# Supplementary Note: Sequence Changes in a Minibinder Directed at a DUF6794 Domain-Containing Protein

The target was a DUF6794 domain-containing protein from Prevotellaceae.

Target sequence: MARCPKTAAEAFKRLDKRLSEGEKKAIRDAEDMVEFHFSLGLWIRNYWIHTGERENLESLLKDVGEPEFLIGDMASSAILDAYQKHLKE

Starting binder sequence: MSEEEKKLLEIELRGLIDDQKRSIKMLKRLVKMYKEIKEENKELAKKIERIIKQLRRGIDLKKRLIKYLKKQIKKLNN

The predicted pose of the binder on its target:
Amino acid sequence: MARCPKTAAEAFKRLDKRLSEGEKKAIRDAEDMVEFHFSLGLWIRNYWIHTGERENLESLLKDVGEPEFLIGDMASSAILDAYQKHLKE
Amino acid sequence: MSEEEKKLLEIELRGLIDDQKRSIKMLKRLVKMYKEIKEENKELAKKIERIIKQLRRGIDLKKRLIKYLKKQIKKLNN
């Protein structure tokens, strides 16, 4: 099974399941998602981005509004920003 | 514990600062190249422009990360 989700909906579903309500509140309220770069962001890089599943990652990034290839830090940053928006809805 | 955490943050911060210096140097070289070839080779200029855009985004992210790590290290000193 592919480790990297292909869509924002699947990615957010996995994050919603993984994170506590307190962690979600912290993300929702954060002024800048860089505070999560070395925690959730690192997990995203290790489990989704650095997996070699380039087609899945490209699909996910397009779905969160990044149609061009992104490097690891930029990719996790984009996913974190999109997830924060998801939690604010 | 607290001292170990601070040391790890300082190592990460140093790495980010060094990487940022290299990125800014590369950006300056790419902008100069773009200006030199823009009117002669529009296809190559477009490719360089896309690389410049990505590099600027990475530089901006690292700027925010450096600021954040400096703040966290300052908190550990208090």
């Amino acid at each position: 099974m592919a480790r990297c989700p292909k869509t924002a909906a699947e990615a957010f579903k996995r994050l919603d399941k993984r994170l506590s309500e307190g962690e979600k509140k912290a993300i929702r309220d954060a002024e800048d998602m860089v505070e999560f770069h070395f925690s959730l962001g690192l997990w995203i890089r290790n489990y989704w981005i650095h997996t070699g599943e380039r087609e899945n990652l490209e699909s996910l990034l397009k779905d969160v509004g990044e149609p061009e290839f992104l490097i690891g830090d930029m990719a996790s940053s984009a996913i974190l920003d999109a997830y924060q928006k998801h939690l604010k809805e | 514990m607290s001292e170990e955490e601070k040391k790890l943050l300082e190592i990460e911060l140093r790495g980010l600062i060094d990487d940022q210096k290299r990125s800014i140097k590369m950006l300056k070289r790419l902008v100069k190249m773009y200006k030199e070839i823009k009117e002669e080779n529009k296809e190559l200029a477009k490719k360089i422009e896309r690389i410049i855009k990505q590099l600027r985004r990475g530089i901006d992210l690292k700027k925010r990360l450096i600021k954040y790590l400096k703040k966290q290290i300052k908190k550990l000193n208090n």

All structures and outcomes described here were computed; no binding was measured in an assay.

## Helix 1 and helix 2 near target Asp73 and Met74

The first candidate carried D18E, and the reference it was compared with was the starting design. D18E appears to have no effect on predicted binding to the target, so the reference was kept. Binder residue 18 lies on helix 1, and neither the original aspartate nor the glutamate made a steady contact with the target. The mutation also preserved the negative charge, adding only a little length, so a neutral result is unsurprising.

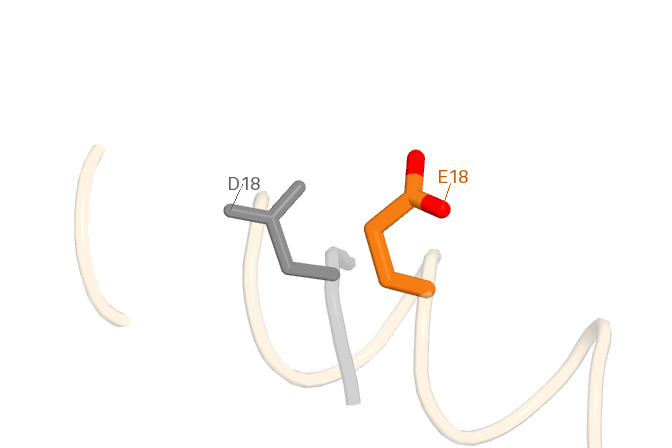
Close-up of D18E, with the old side chain in gray and the new one in orange; target residues, blue in these close-ups, are too distant to be drawn. Only one of the repeated predictions is pictured each time, with dashes for its possible hydrogen bonds; the text counts only contacts that most of the models share.

The next candidate introduced K62Y on helix 2. The K62Y variant's predicted binding to the target outperformed that of the reference, and the mutation was carried forward. Lys62 had made no steady contact. Tyr62 packed against target Ile71, in a loop, and Asp73, at the start of the following helix, and it also hydrogen-bonded to Asp73. A plausible reason is that tyrosine combines an aromatic surface for the isoleucine with a polar group for the aspartate. Elsewhere, binder Asp19 now sat close to Asp73, placing two negative charges near each other.

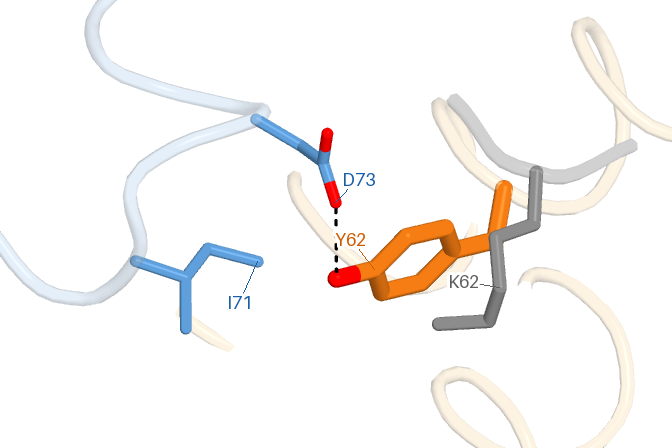
Close-up of K62Y, with target residues Ile71 and Asp73 drawn.

G58A was then placed in the updated reference. In our computational screen, G58A was predicted to leave binding unchanged, and the reference stayed as it was. Gly58, on helix 2, had only grazed target Met74, whereas Ala58 packed against it more firmly. The unfavorable proximity of binder Asp19 to target Asp73 also disappeared. Both shifts look helpful on paper, but the added methyl group is small, and any gain may have been too slight to register.

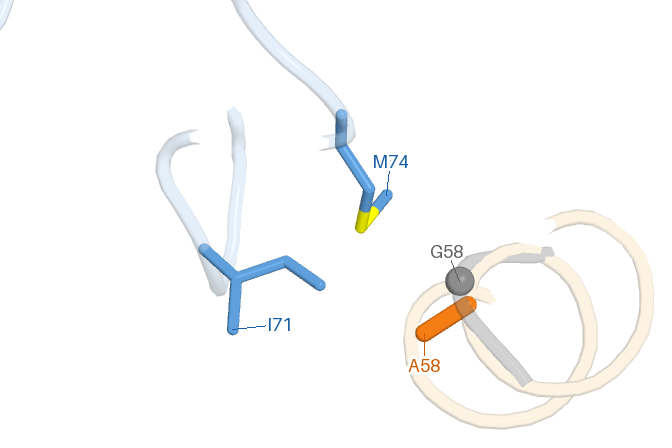
Close-up of G58A, with target residues Ile71 and Met74 drawn.

## The target surface from Val34 to Phe38

The following candidate tested L65Y on helix 2. It seems that L65Y, when placed in the reference, is strongly unfavorable to predicted binding, and it was not retained. Leu65 had packed against target Val34 and His37, which lie on a helix. Tyr65 kept both contacts, added Phe38 and formed a hydrogen bond to His37, while binder Tyr68 also reached Phe38. The longer contact list therefore does not account for the loss; one possible explanation is that the bulkier aromatic ring is poorly accommodated here.

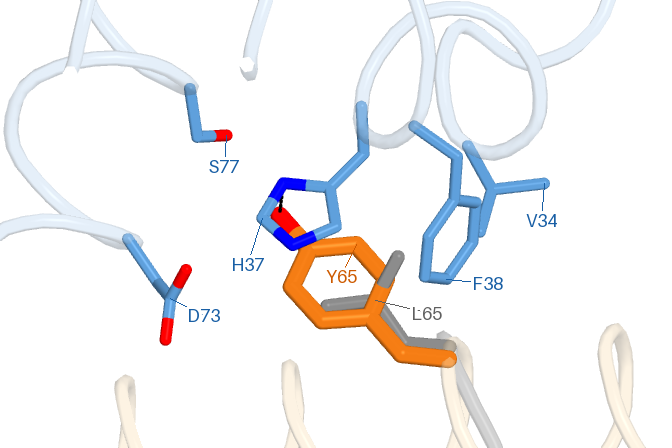
Close-up of L65Y, with target residues Val34, His37, Phe38, Asp73 and Ser77 drawn.

Attention moved to helix 1 with E12R. This mutation appears to improve predicted binding to the target, and it became part of the reference. Glu12 had packed against target Phe38, and Arg12 did the same, while binder Leu69 lost its own contact with Phe38. Since the direct contact was unchanged in kind, the clearest difference is the reversal from negative to positive charge, which may suit this part of the target better.

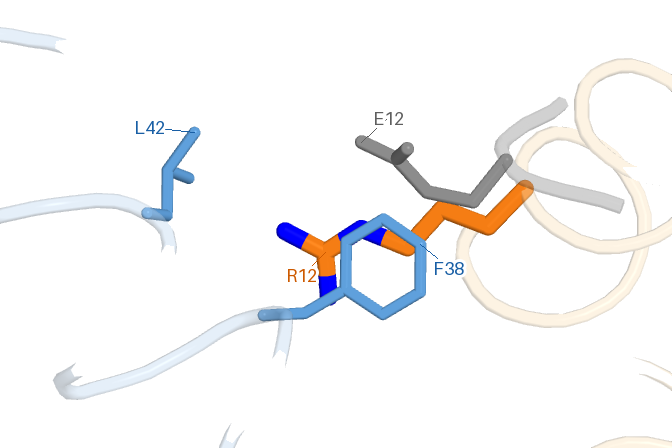
Close-up of E12R, with target residues Phe38 and Leu42 drawn.

The same position was then changed again, this time by R12Y. The R12Y variant's predicted binding to the target underperformed that of the reference, so Arg12 was kept. Tyr12 still packed against Phe38, and binder Leu69 regained its contact with that residue. Farther away, binder Gln54 lost a hydrogen bond to the backbone of target Glu68. An aromatic side chain beside Phe38 might have been expected to do well, so the loss of arginine's positive charge is a more likely, though unproven, reason.

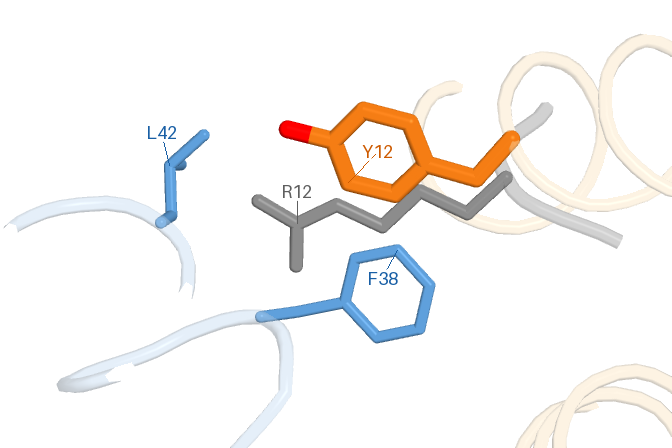
Close-up of R12Y, with target residues Phe38 and Leu42 drawn.

## Binder arginines and the target's acidic residues

The next candidate combined R12L + R64E. In our computational screen, the pair was predicted to weaken binding markedly, and neither mutation was carried forward. In the reference, Arg12 packed against target Phe38, while Arg64 on helix 2 packed against Val34 and formed a salt bridge with Asp32. The double mutant gave no pose reliable enough for its new contacts to be read. Glu64 would place a negative charge where the reference had faced Asp32 with a positive one, a likely source of repulsion, but the two mutations cannot be separated.

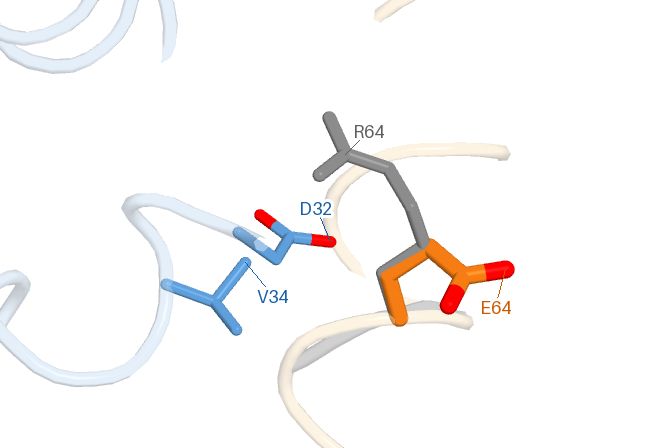
Close-up of R64E, with the variant laid onto the earlier design's pose and target residues Asp32 and Val34 drawn.

Two helix 2 arginines were then replaced together by R57L + R64L. It seems that this pair, when placed in the reference, is strongly unfavorable to predicted binding, and the reference stood. Arg57 had formed a salt bridge with target Glu66 and packed against Met74, and Arg64 had paired with Asp32 and covered Val34. Again, the variant's pose was too uncertain to show replacement contacts. Leucine cannot form either salt bridge, which probably contributed, although the share owed to each position is unknown.

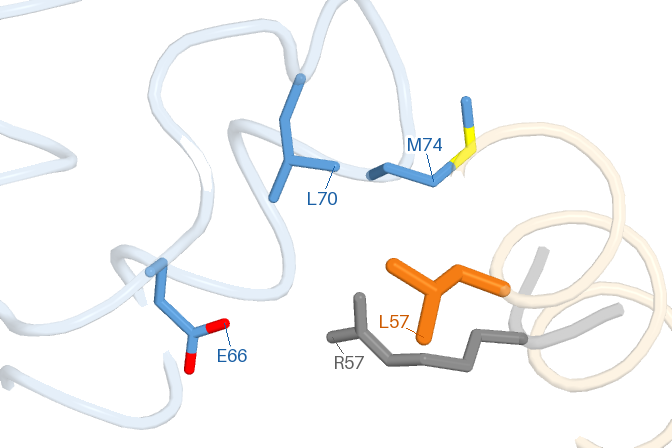
Close-up of R57L, with target residues Glu66, Leu70 and Met74 drawn.

The following candidate carried Q54L, also on helix 2. It appears to have no effect on predicted binding to the target and was not adopted. Gln54 had packed against target Glu68 and Leu70 and hydrogen-bonded to the backbone of Glu68. Leu54 gave these up and packed against Phe69 instead, while binder Leu69 gained contact with Phe38. The exchange of polar contacts for nonpolar ones may have roughly balanced out.

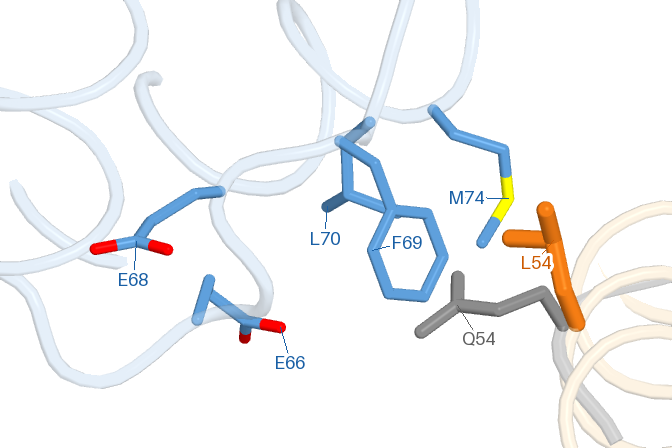
Close-up of Q54L, with target residues Glu66, Glu68, Phe69, Leu70 and Met74 drawn.

R64Y was tested next. The R64Y variant's predicted binding to the target fell far below that of the reference, and Arg64 was retained. Tyr64 still packed against Val34 and made a hydrogen bond to Asp32, but the salt bridge was gone. Nearby, binder Leu61 lost Ser77 and Leu65 lost Val34, while Leu65, Tyr68 and Leu69 all moved into contact with Phe38. Tyrosine's lack of a positive charge to offer Asp32 is the simplest explanation.

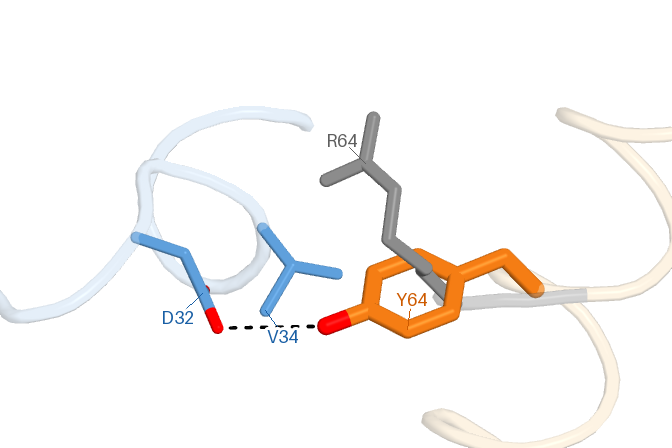
Close-up of R64Y, with target residues Asp32 and Val34 drawn.

## The target loop from Glu66 to Ile71 and neighboring Met74

The next candidate placed L55W on helix 2. In our computational screen, L55W was predicted to weaken binding, and the reference was unchanged. Leu55 had packed against target Leu70, but Trp55 made no steady contact. Other binder residues also let go of the loop: Arg50 lost its salt bridge with Glu68, Ile51 its contact with Leu70, and Gln54 its hydrogen bond to the backbone of Glu68. Gln54 reached Pro67 and Leu69 reached Phe38, but these gains did not compensate. Tryptophan may simply be too large for this position.

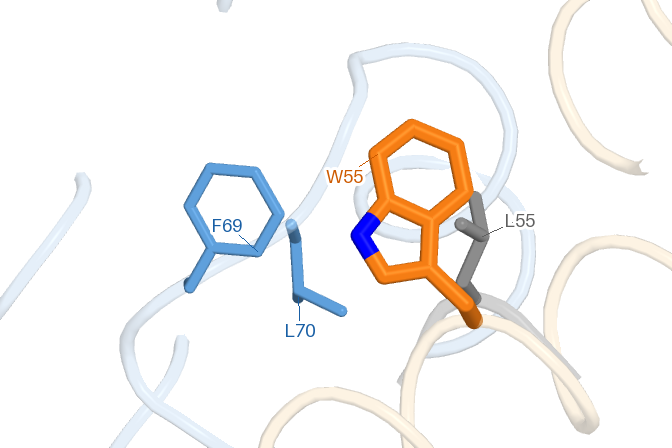
Close-up of L55W, with target residues Phe69 and Leu70 drawn.

R57Q + G58R followed. It seems that this pair, when placed in the reference, is unfavorable to predicted binding, and it was set aside. Gln57 lost the salt bridge with target Glu66 and kept only a faint touch on Met74. Arg58, by contrast, packed against Ile71 and Met74 where Gly58 had contributed little. Binder Leu16 lost Phe38 and Ile51 lost Leu70, though Leu69 gained Phe38 and the Asp19–Asp73 proximity was relieved. The missing positive charge at position 57 is a reasonable suspect, but the pairing leaves the cause open.

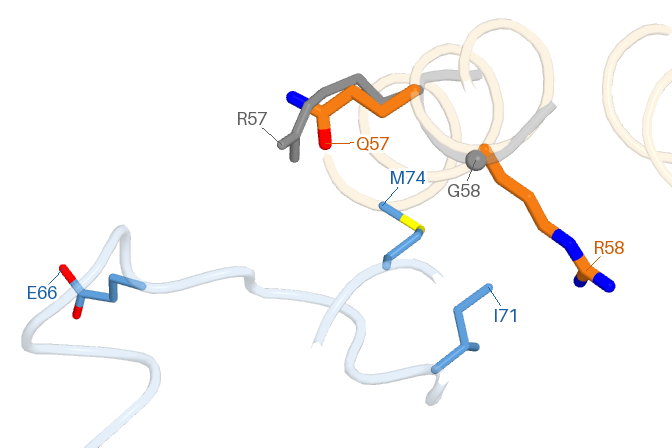
Close-up of R57Q + G58R, with target residues Glu66, Ile71 and Met74 drawn.

The next candidate joined G58A + R64V. The combination appears to impair predicted binding to the target severely, and it was not carried forward. Ala58 packed against Met74 as before, but Val64 only brushed Val34 and could not pair with Asp32. Binder Arg12 lost Phe38, Leu61 lost Ser77 and Leu65 lost Val34, while Leu65, Tyr68 and Leu69 shifted onto Phe38. Because G58A alone had been neutral in an earlier reference, the loss of Arg64's charge is the likelier cause.

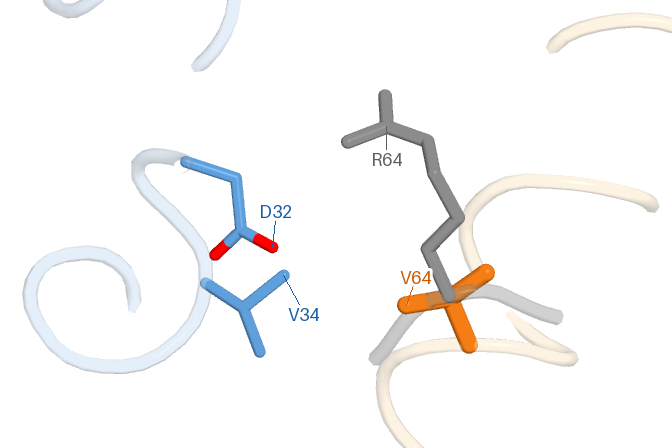
Close-up of R64V, with target residues Asp32 and Val34 drawn.

G58A appeared once more, now in D19K + G58A. This variant's predicted binding to the target outperformed that of the reference, and both mutations were carried forward. On helix 1, Asp19 had sat near target Asp73 with the same charge; Lys19 formed a salt bridge with it. Ala58 packed against Met74, while Tyr62 lost its contact with Ile71. Replacing repulsion with attraction at Asp73 offers a sound reason for the gain. The earlier neutral result for G58A points toward D19K, although D19K was not tested alone.

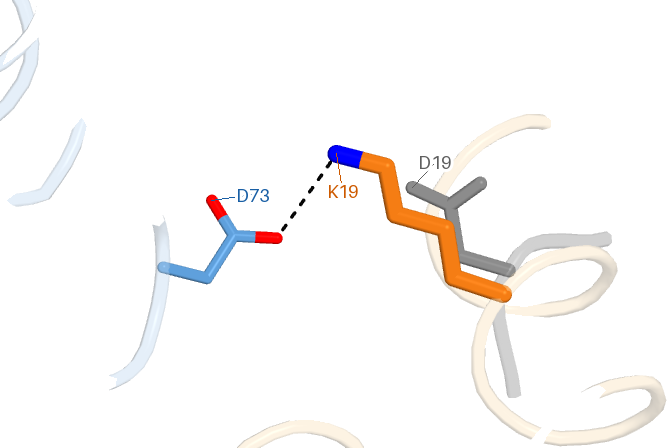
Close-up of D19K, with target residue Asp73 drawn.

## Helix 2 along the target, and the binder's start and loop

Position 65 was revisited with L65F. In our computational screen, L65F was predicted to weaken binding greatly, and Leu65 remained in the reference. Phe65 packed against the same target residues, Val34 and His37, as leucine had. Binder Ile51 lost Leu70, and Arg64 lost its packing against Val34. Phenylalanine is nonpolar like leucine, so polarity is not the obvious problem; the larger, flat ring may fit this site less well.

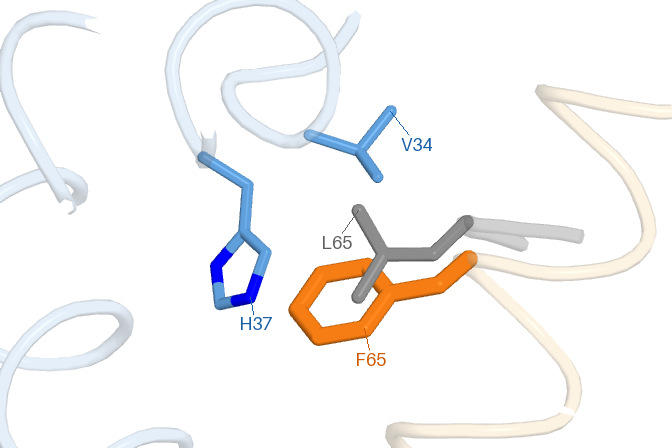
Close-up of L65F, with target residues Val34 and His37 drawn.

The next candidate combined L61M + Y68R, both on helix 2. It seems that the pair, when placed in the reference, is unfavorable to predicted binding, and it was not adopted. Met61 kept target Asp73 and Met74 but lost Ser77. Arg68 kept Glu35 but lost Val34, and Arg64 also stopped packing against Val34. Binder Gln54 gained Phe69 and a hydrogen bond to the backbone of Ile71. Exchanging tyrosine's aromatic ring for a charged chain may have left Val34 less well covered, but the separate effects are unresolved.

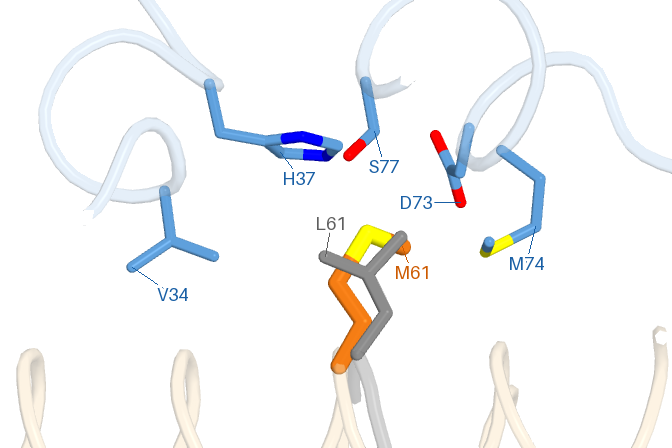
Close-up of L61M, with target residues Val34, His37, Asp73, Met74 and Ser77 drawn.

M1S + Q54L came next. Together they appear to improve predicted binding to the target, and both entered the reference. Residue 1, in a loop, touched nothing steadily before or after. Gln54 had packed against Leu70 and hydrogen-bonded to the backbone of Glu68 and Leu70; Leu54 made only light contacts with Pro67, Phe69, Leu70 and Met74. Binder Ile51 also lost Leu70. These contacts do not explain the gain. Q54L alone had been neutral in an earlier reference, so the credit remains unassigned.

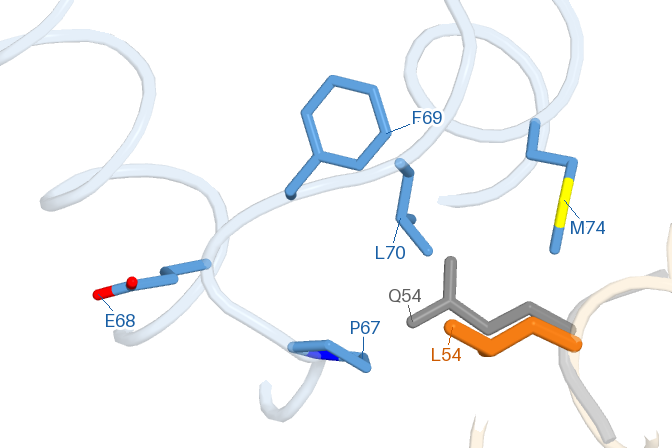
Close-up of Q54L, with target residues Pro67, Glu68, Phe69, Leu70 and Met74 drawn.

R64Y was then retested in this changed background. The R64Y variant's predicted binding to the target again fell far below that of the reference, which kept Arg64. Arg64 had packed against Asp32 and Val34 and formed a salt bridge with Asp32. Tyr64 merely skimmed Val34 and no longer contacted Asp32, not even through the hydrogen bond seen previously. The loss of positive charge remains the most economical explanation.

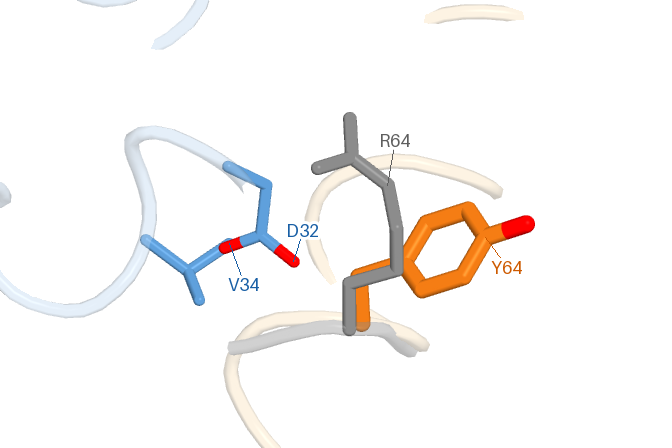
Close-up of R64Y, with target residues Asp32 and Val34 drawn.

The last candidate carried N41D, in the loop between the binder's helices. In our computational screen, N41D was predicted to leave binding unchanged, and the reference was kept. Neither asparagine nor aspartate made a steady contact with the target. At a position this remote from the interface, the added negative charge probably had little to act on.

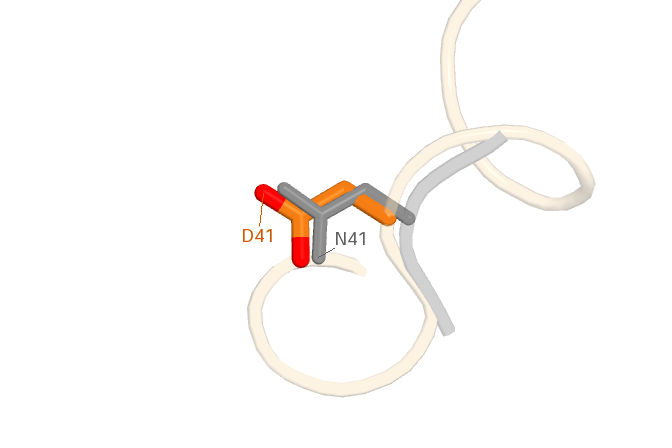
Close-up of N41D, with no target residue near enough to be drawn.

The best design overall was therefore the reference containing M1S, E12R, D19K, Q54L, G58A and K62Y, which was predicted to bind far better than the starting design.

Final binder sequence: SSEEEKKLLEIRLRGLIDKQKRSIKMLKRLVKMYKEIKEENKELAKKIERIIKLLRRAIDLYKRLIKYLKKQIKKLNN

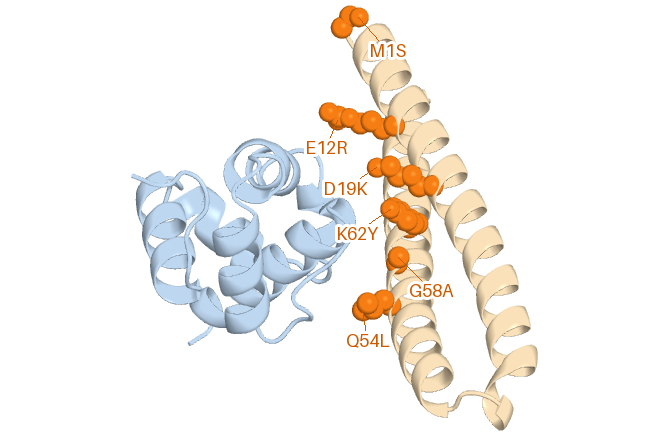
The whole final complex, with the target in pale blue, the binder in pale orange and the side chains that differ from the start shown as orange spheres.

## What this target wants from a binder

The predictions favor positive charge opposite the target's acidic residues. Arg64, facing Asp32 and Val34, was the most consistent requirement: tyrosine was markedly worse in two backgrounds, and glutamate, leucine and valine all featured in markedly worse combinations. Arg57, facing Glu66 and Met74, also seems worth keeping, though it was changed only alongside other residues. Near Asp73, lysine at position 19 is preferable to aspartate on charge grounds, with the caveat that it arrived together with G58A.

Between these charges, the predictions favor side chains of the right size. Leucine at 65 suited Val34 and His37, whereas tyrosine and phenylalanine were both strongly disfavored. Leucine at 55 was preferred to tryptophan. Tyrosine at 62 served Ile71 and Asp73 better than lysine. Position 58 tolerated alanine against Met74, while arginine there was tested only in a weaker pair. Leu61 and Tyr68 are best left in place, since changing both together was unfavorable.

Beside Phe38, arginine at 12 was favored over glutamate and tyrosine, even though all three made contact. Leucine at 54 was acceptable facing the Glu66–Ile71 loop, but its benefit is uncertain. Positions 18 and 41, which lie away from the target, offered little leverage.

The main things to avoid are negative or uncharged side chains at 64, aromatic rings at 65, and the assumption that more contacts mean better binding: L65Y gained contacts and was still predicted to be far worse.